# Nanobody substitutions against a FimD/PapC C-terminal domain

The target is a FimD/PapC C-terminal domain-containing protein from Morganellaceae.

Target sequence: MLKGEKAFAIIRLADNSYPPFGSIISNAKGRELGIISDDGFAWLTGINPNEEIRVSWGAEQQCVAKLPNKIEPSNKILLLCEK

Starting nanobody, numbered sequentially along the chain: QVQLVETGGGLVQAGGSLRLSCAASGNTFIFHLMGWFRQAPGKQRELVAAIKLDGKIRYADSVKGRFTISRDNTKGSVYLQMNSLKPEDTAVYYCAALLVDSLLDPGLYWGRGTQVTVSS

Computed backbone of the complex, before any changes:
Amino acid sequence: MLKGEKAFAIIRLADNSYPPFGSIISNAKGRELGIISDDGFAWLTGINPNEEIRVSWGAEQQCVAKLPNKIEPSNKILLLCEK
Amino acid sequence: QVQLVETGGGLVQAGGSLRLSCAASGNTFIFHLMGWFRQAPGKQRELVAAIKLDGKIRYADSVKGRFTISRDNTKGSVYLQMNSLKPEDTAVYYCAALLVDSLLDPGLYWGRGTQVTVSS
Repeated sequence: MLKGEKAFAIIRLADNSYPPFGSIISNAKGRELGIISDDGFAWLTGINPNEEIRVSWGAEQQCVAKLPNKIEPSNKILLLCEK
Repeated sequence: QVQLVETGGGLVQAGGSLRLSCAASGNTFIFHLMGWFRQAPGKQRELVAAIKLDGKIRYADSVKGRFTISRDNTKGSVYLQMNSLKPEDTAVYYCAALLVDSLLDPGLYWGRGTQVTVSS
């Protein structure tokens, strides 16, 4: 069982597109936090405030985002994911 | 509680085939996304294939044309047919299922994994 908080997120790239469904989301230690579903939506688990997350859909197809300093499970978190 | 159980792994010669199966134990659910991921020693877990409830499929580039994913929504099962296996396909293969229905608690569920070893 992962320690940490849980939240919905919407993952967007700089051009307002999103990672394809099935993209895997992990923290800096490589722990799996979630998977991208439709339209950049993800259910994240085991997350902590201010942590870096990595979204990957291939060897050179990944981006990085930073979680906010306060995680509110009732609201979706918009994350800008930069290559 | 959802438990995913993978079967079908094993040792196979390069060029051979295996079929992986994954089923949810307990209750039958209709998952929004099901998929197969793999993790080789010392590597990060990576997508192999994913299939959405509407039937849309995505494959990792490394397995396109060799692997086929399918699902059976009435059984809550997902399958992976792996053909033309290569030594670089050696990994633990994990089933994953995502439930985001507003009527149920959201959840990402992982199986315990099944070993696939491809010898040269």

All structures and binding outcomes here are computed predictions, not measurements.

## Around target Phe21 and Trp43

Round 1 modifies the binder through Arg58→Tyr + Leu98→Ile, and its predicted affinity falls sharply. In CDR2, Arg58 packs against target Pro20 and Phe21 and hydrogen-bonds to the Phe21 backbone. Tyr58 keeps only the Phe21 packing and bonds to target Asp38 instead, while Ile98 in CDR3 meets target Ile35. The pose shifts, possibly because the backbone anchor is gone. The starting design remains the incumbent.

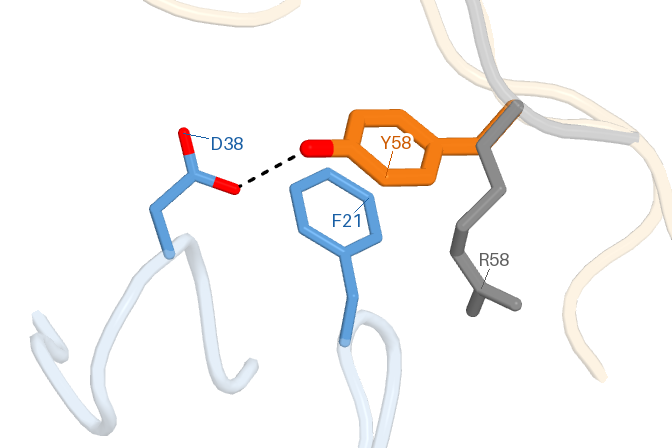
Arg58→Tyr near target Phe21 and Asp38, with the old binder laid onto the new pose (old side chain gray, new orange, target residues blue). Only one of the repeated predictions is pictured each time, with dashes for its possible hydrogen bonds; only those that persist from model to model count as bonds in the text.

In silico, Leu33→Ile + Pro106→Ser (round 2) should leave affinity about the same. In CDR1, Ile33 keeps the leucine's contact with target Phe21 and adds Ile35 and Ser37. In CDR3, Ser106 trades the proline's packing on target Phe8 and Trp43 for a backbone hydrogen bond to Trp43. Gains and losses may cancel, and neither substitution is kept.

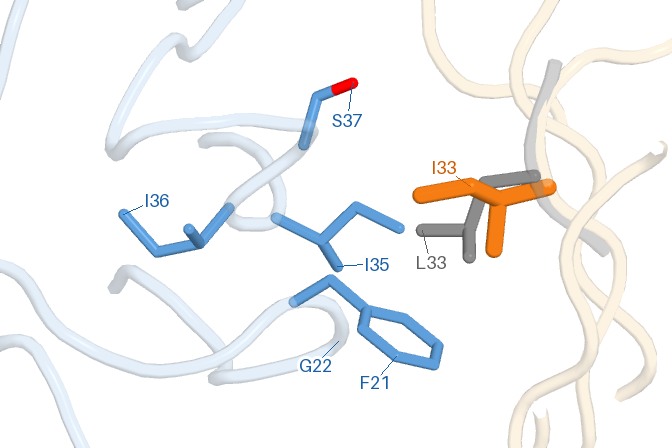
Leu33→Ile with target Phe21, Ile35 and Ser37.

For Leu98→Arg + Val100→Ser (round 3), predicted binding goes down steeply, and no reliable pose emerges. Binder Leu98 only grazes target Ser37 and Val100 has no stable contact, so lost contacts explain little. Replacing two hydrophobic CDR3 residues with polar ones may unsettle the loop.

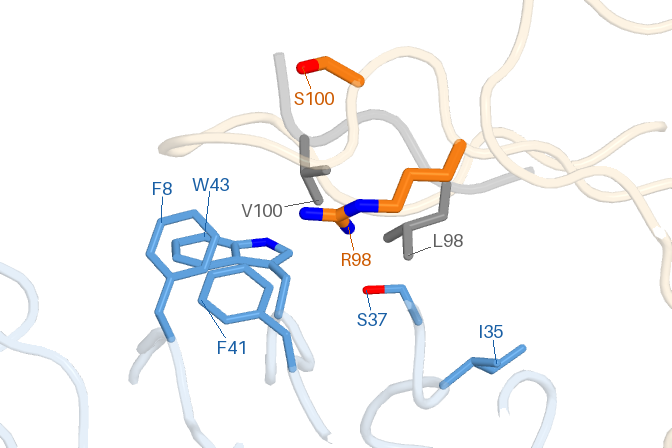
Leu98→Arg + Val100→Ser near target Phe8, Ile35, Ser37 and Trp43.

Round 4 introduces Leu33→Glu + Lys56→Arg, and modelled affinity drops far below the incumbent's. The binder adopts a different pose. Glu33 still touches target Phe21 but brings a negative charge close to target Asp38, a likely repulsion. In CDR2, Arg56 gives up the lysine's packing on Phe21 and only brushes target Asp39.

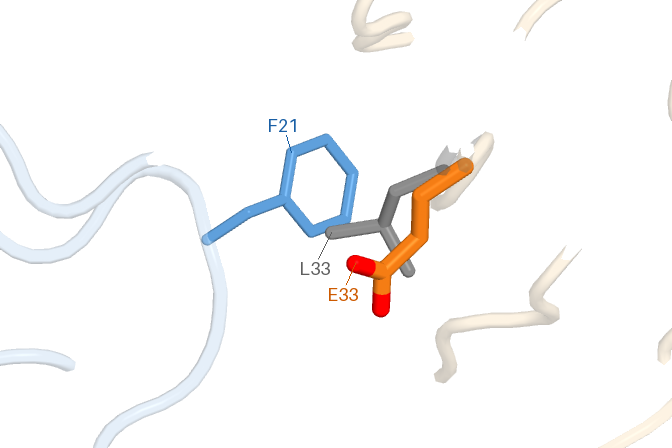
Leu33→Glu beside target Phe21, with the old binder laid onto the new pose.

Thr28→Ile + Pro106→Ser (round 5) is expected to lower affinity. Binder position 28, in CDR1, makes no lasting contact with either side chain. Ser106 touches target Phe8 but loses Trp43, without the backbone bond seen in round 2. That loss may contribute, although an indirect effect of Ile28 cannot be excluded.

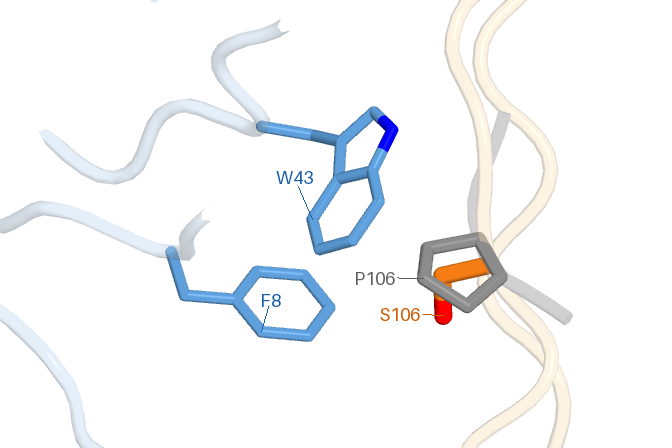
Pro106→Ser with target Phe8 and Trp43.

## The CDR2 contacts and their neighbours

With Arg58→Val + Val100→Met (round 6), predicted binding goes down sharply and the complex cannot be placed with confidence. Valine has no polar group to reproduce the arginine's hydrogen bond to the target Phe21 backbone. Binder Val100 has no regular contact to lose, so the role of Met100 is unclear.

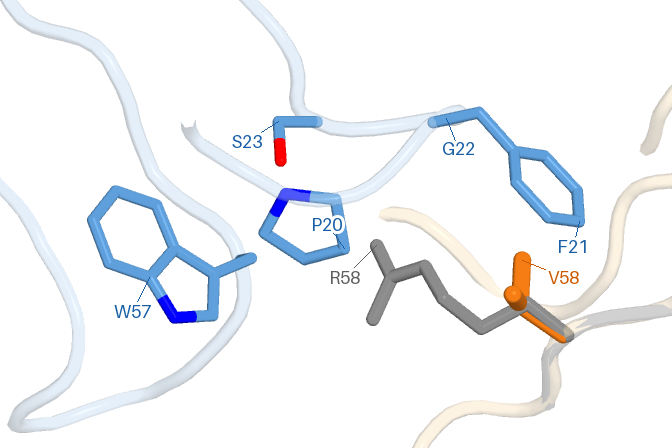
Arg58→Val near target Pro20, Phe21 and Gly22, with the variant laid onto the earlier pose.

Round 7 applies Leu33→Thr + Pro106→Ile, and computed affinity falls steeply, leaving no dependable pose. Threonine offers less hydrophobic surface than the leucine lying against target Phe21. Isoleucine removes the proline's backbone constraint and puts a branched side chain by target Phe8 and Trp43. Either could be responsible.

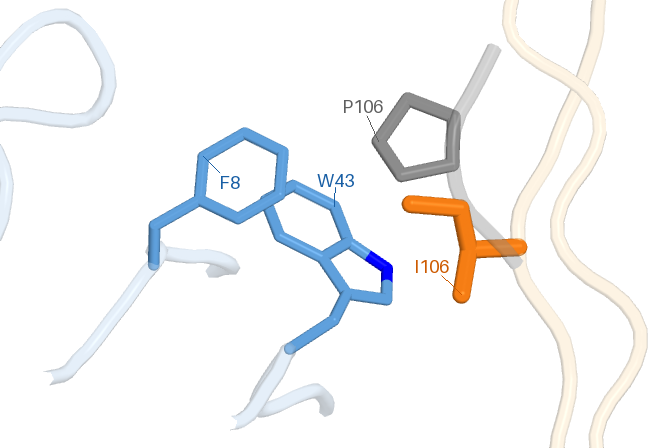
Pro106→Ile with target Phe8 and Trp43.

In silico, Arg58→Tyr + Leu108→Tyr (round 8) should greatly lower affinity, and the pose is unresolved. Binder Leu108, in CDR3, lies against target Gly34 and Ile35. Glycine exposes the strand's backbone, a surface that may suit leucine better than a bulky ring. Tyr58 also featured in the round 1 loss, so Tyr108 cannot be singled out.

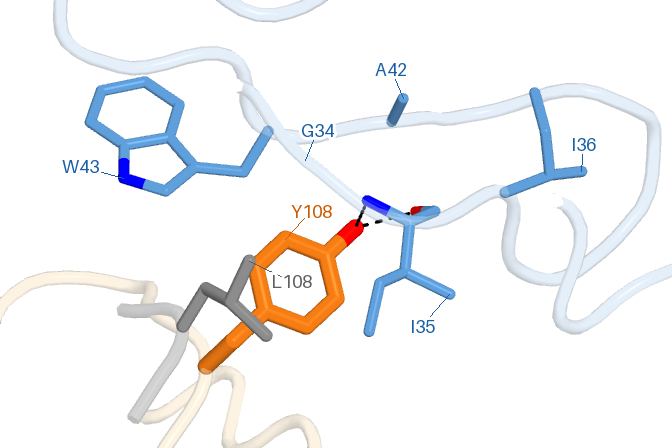
Leu108→Tyr near target Gly34, Ile35 and Trp43.

For Lys52→Met + Arg58→Val (round 9), modelled binding goes down heavily, with no trustworthy pose. Lys52 in CDR2 both packs on target Phe21 and forms a salt bridge with target Asp38. Methionine can imitate its aliphatic stem but not its charge. With Val58 also unable to bond to the Phe21 backbone, CDR2 loses its polar anchors together.

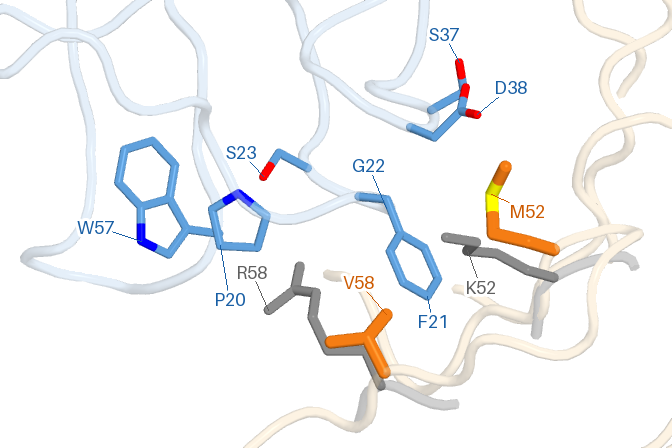
Lys52→Met + Arg58→Val near target Pro20, Phe21 and Asp38.

## CDR3 and the target's strands

Round 10 brings Leu98→Ile + Pro106→Trp, and predicted affinity holds roughly steady. Trp106 spreads over target Lys6, Ala7, Phe8 and Trp43 and hydrogen-bonds to Lys6 and the Leu44 backbone, while Ile98 reaches Trp43. Elsewhere, binder Lys56 leaves target Phe21 and framework Trp110 leaves target Ile35. A broader CDR3 footprint thus brings no net gain, and the incumbent stays.

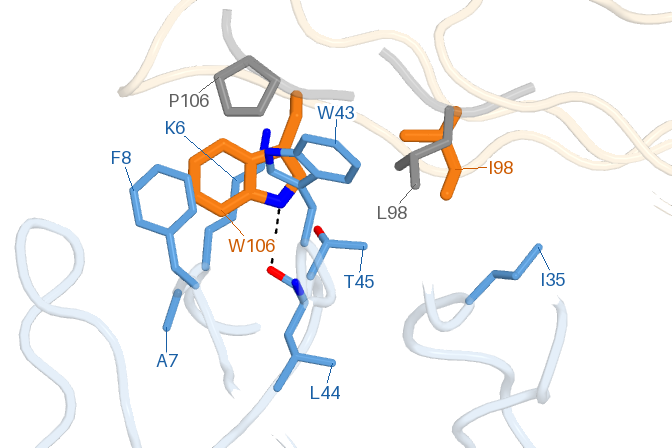
Leu98→Ile + Pro106→Trp with target Lys6, Phe8, Trp43 and Leu44.

Leu33→Thr + Gly107→Met (round 11) is expected to lower affinity severely, and no credible pose results. Binder Gly107 only skims target Trp43, and methionine adds bulk there. The recurrence of Thr33 from round 7 suggests, without proving, that target Phe21 needs a larger nonpolar partner.

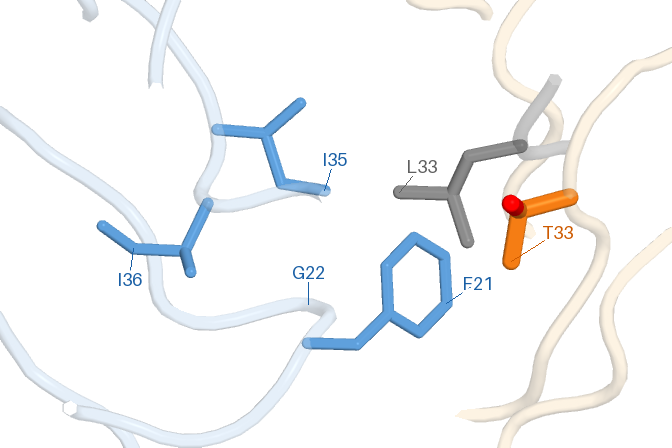
Leu33→Thr near target Phe21, Gly22 and Ile35.

With Lys52→Ala + Leu108→Phe (round 12), computed binding goes down sharply and the pose is uncertain. Alanine cannot supply the lysine's salt bridge to target Asp38 and offers little surface for target Phe21. Phe108 again sets a ring where leucine meets target Gly34 and Ile35. Their effects cannot be separated.

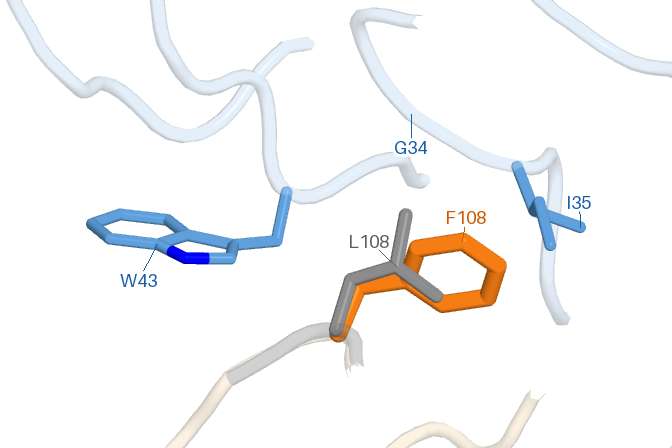
Leu108→Phe near target Gly34, Ile35 and Trp43, with the variant laid onto the earlier pose.

## The Phe21 loop and the tip of CDR3

Round 13 modifies the binder through Arg58→Asn + Leu103→Glu, and its predicted affinity rises. Asn58 preserves the packing on target Phe21 and the hydrogen bond to its backbone, suggesting that this position needs a well-placed donor more than a positive charge. Position 103 in CDR3 has no stable contact before or after, and framework Asp61 gains a hydrogen bond to target Gln61. Both substitutions enter the new incumbent, with neither isolated as the cause.

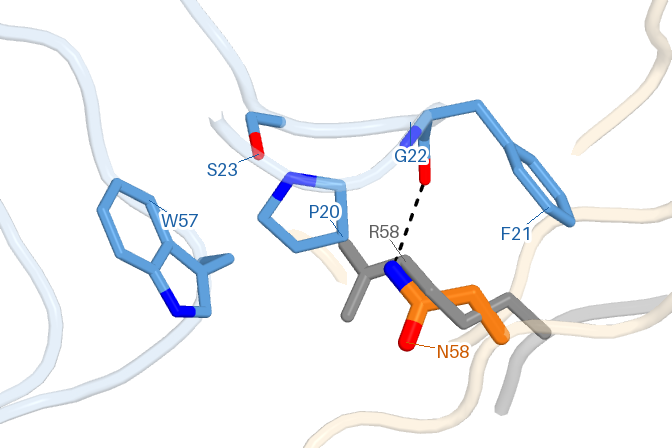
Arg58→Asn with target Pro20, Phe21 and Gly22.

In silico, Leu33→Val + Leu98→Ile (round 14) should lower affinity substantially. The shorter Val33 touches target Ser37 but no longer reaches Phe21, while Ile98 packs on target Ile35. Since Ile98 was tolerated alongside Trp106 in round 10, the lost Phe21 contact is the likelier explanation.

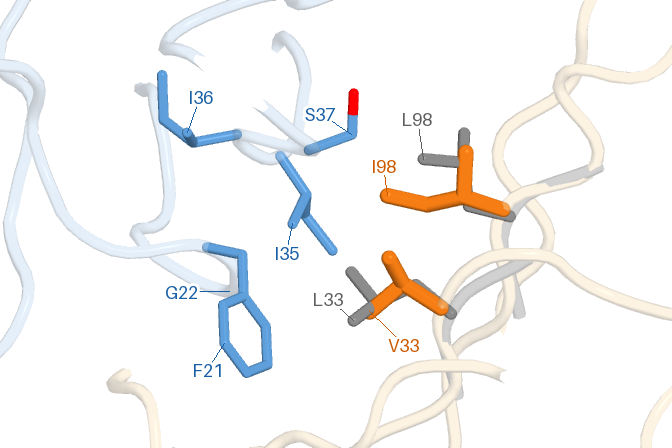
Leu33→Val + Leu98→Ile near target Phe21, Ile35 and Ser37.

For Leu33→Ile + Pro106→Ala (round 15), predicted binding goes up, and the variant becomes the incumbent. One carbon larger than valine, Ile33 holds target Phe21 while adding Ser37. Ala106 lets go of target Phe8 but packs on Trp43 and forms a backbone hydrogen bond to it, plausibly using the amide hydrogen that proline lacks. Binder Leu98 also gains target Ile35.

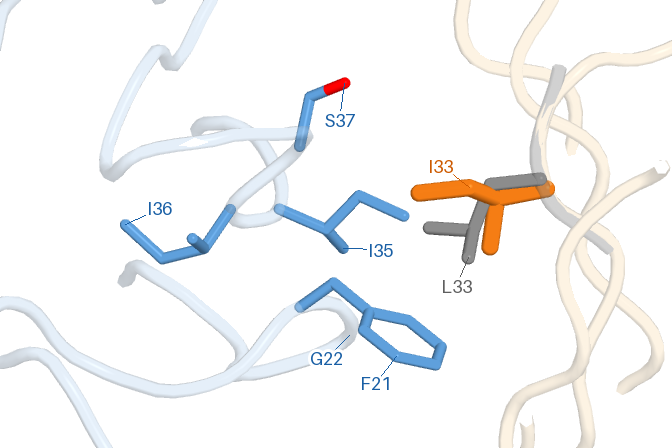
Leu33→Ile with target Phe21, Ile35 and Ser37.

Round 16 introduces Asp101→Leu + Gly107→Asp, and modelled affinity rises. Neither CDR3 position engages the target consistently before or after, so direct contacts do not explain the gain. Binder Leu98 now packs on target Trp43 and Leu104 on target Lys76, which may reflect a reshaped loop. Both substitutions are carried forward.

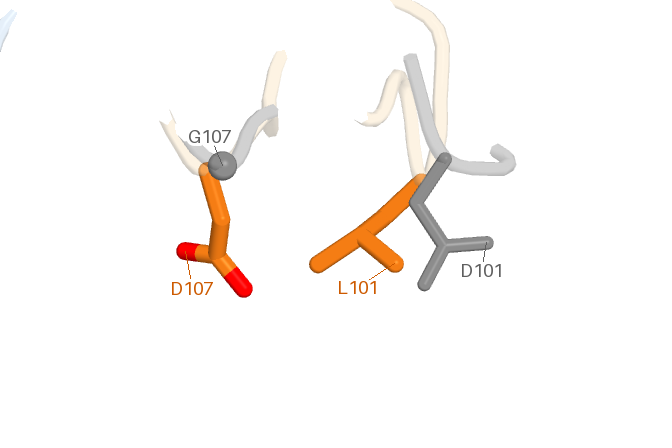
Asp101→Leu + Gly107→Asp, with no target residue close enough to be drawn.

## The Lys76, Asp38 and Trp43 contacts

Ala50→Gln + Glu103→Met (round 17) is expected to lower affinity greatly, and no reliable pose is found. In the present incumbent, Glu103 has a backbone hydrogen bond to target Trp43 and a salt bridge with target Lys76, and methionine cannot keep that charge pair. In CDR2, Ala50 sits against target Phe21, where glutamine may be too large.

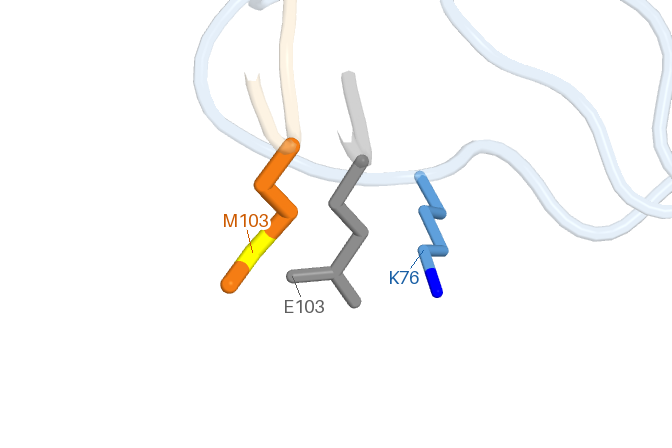
Glu103→Met beside target Lys76.

With Lys52→Thr + Ala106→Val (round 18), computed binding goes down steeply, without a convincing pose. Threonine is short and uncharged, so it cannot replace the lysine's salt bridge to target Asp38. Val106 branches close to the backbone, as Ile106 does in round 7, and may fit awkwardly against target Trp43.

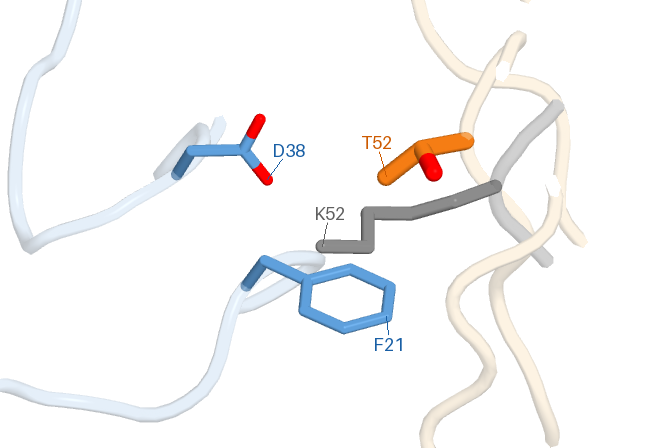
Lys52→Thr with target Phe21 and Asp38.

Round 19 applies Ala106→Lys + Leu108→Val, and predicted affinity falls sharply. Lys106 touches target Phe8 instead of Trp43, and the shorter Val108 keeps target Ile35 but loses Gly34. Binder Leu98 and Val100 also leave Trp43, and framework Arg45 loses its packing on target Glu32. Although binder Trp110 gains Ile35, the hydrophobic cluster around Trp43 appears to come apart.

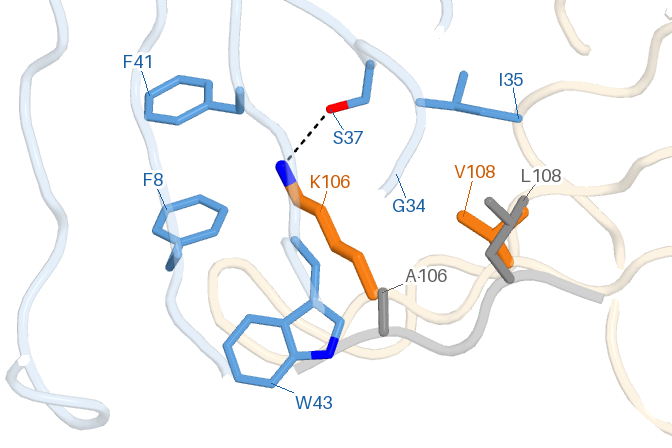
Ala106→Lys + Leu108→Val near target Phe8, Gly34, Ile35 and Trp43.

## The interface as a whole

The best design is the round 16 variant, carrying Leu33→Ile + Arg58→Asn + Asp101→Leu + Leu103→Glu + Pro106→Ala + Gly107→Asp. It is predicted to bind far better than the starting nanobody, with a confidently modelled interface.

Final sequence: QVQLVETGGGLVQAGGSLRLSCAASGNTFIFHIMGWFRQAPGKQRELVAAIKLDGKINYADSVKGRFTISRDNTKGSVYLQMNSLKPEDTAVYYCAALLVLSELDADLYWGRGTQVTVSS

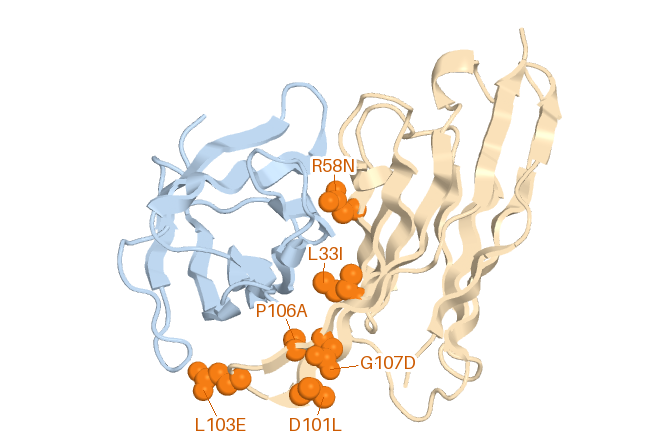
The final complex, with the target pale blue, the binder pale orange and side chains that differ from the start as orange spheres.

Because substitutions come in pairs, preferences at single positions are inferences. Around target Phe21, the predictions favor isoleucine or leucine at binder position 33, a small Ala50, the stem of Lys56, and a residue at 58 that donates a hydrogen bond to the Phe21 backbone, such as asparagine or arginine. They also favor Lys52 paired with target Asp38, since every variant replacing it loses a reliable pose.

At target Trp43, the predictions favor hydrophobic packing from binder Leu98, Val100 and Ala106, flanked by Glu103 and Asp105 pairing with target Lys76 and Lys6. Binder Leu108 covers target Gly34 and Ile35. The framework, never varied, adds Phe37, Leu47 and Trp110 as packing surfaces and Arg45 as the partner of target Glu32.

The predictions argue against short, polar or acidic side chains at binder position 33, an uncharged residue at 52, and tyrosine or valine at 58. Less firmly, they disfavor valine, isoleucine or lysine at 106, and aromatic or shorter replacements for Leu108.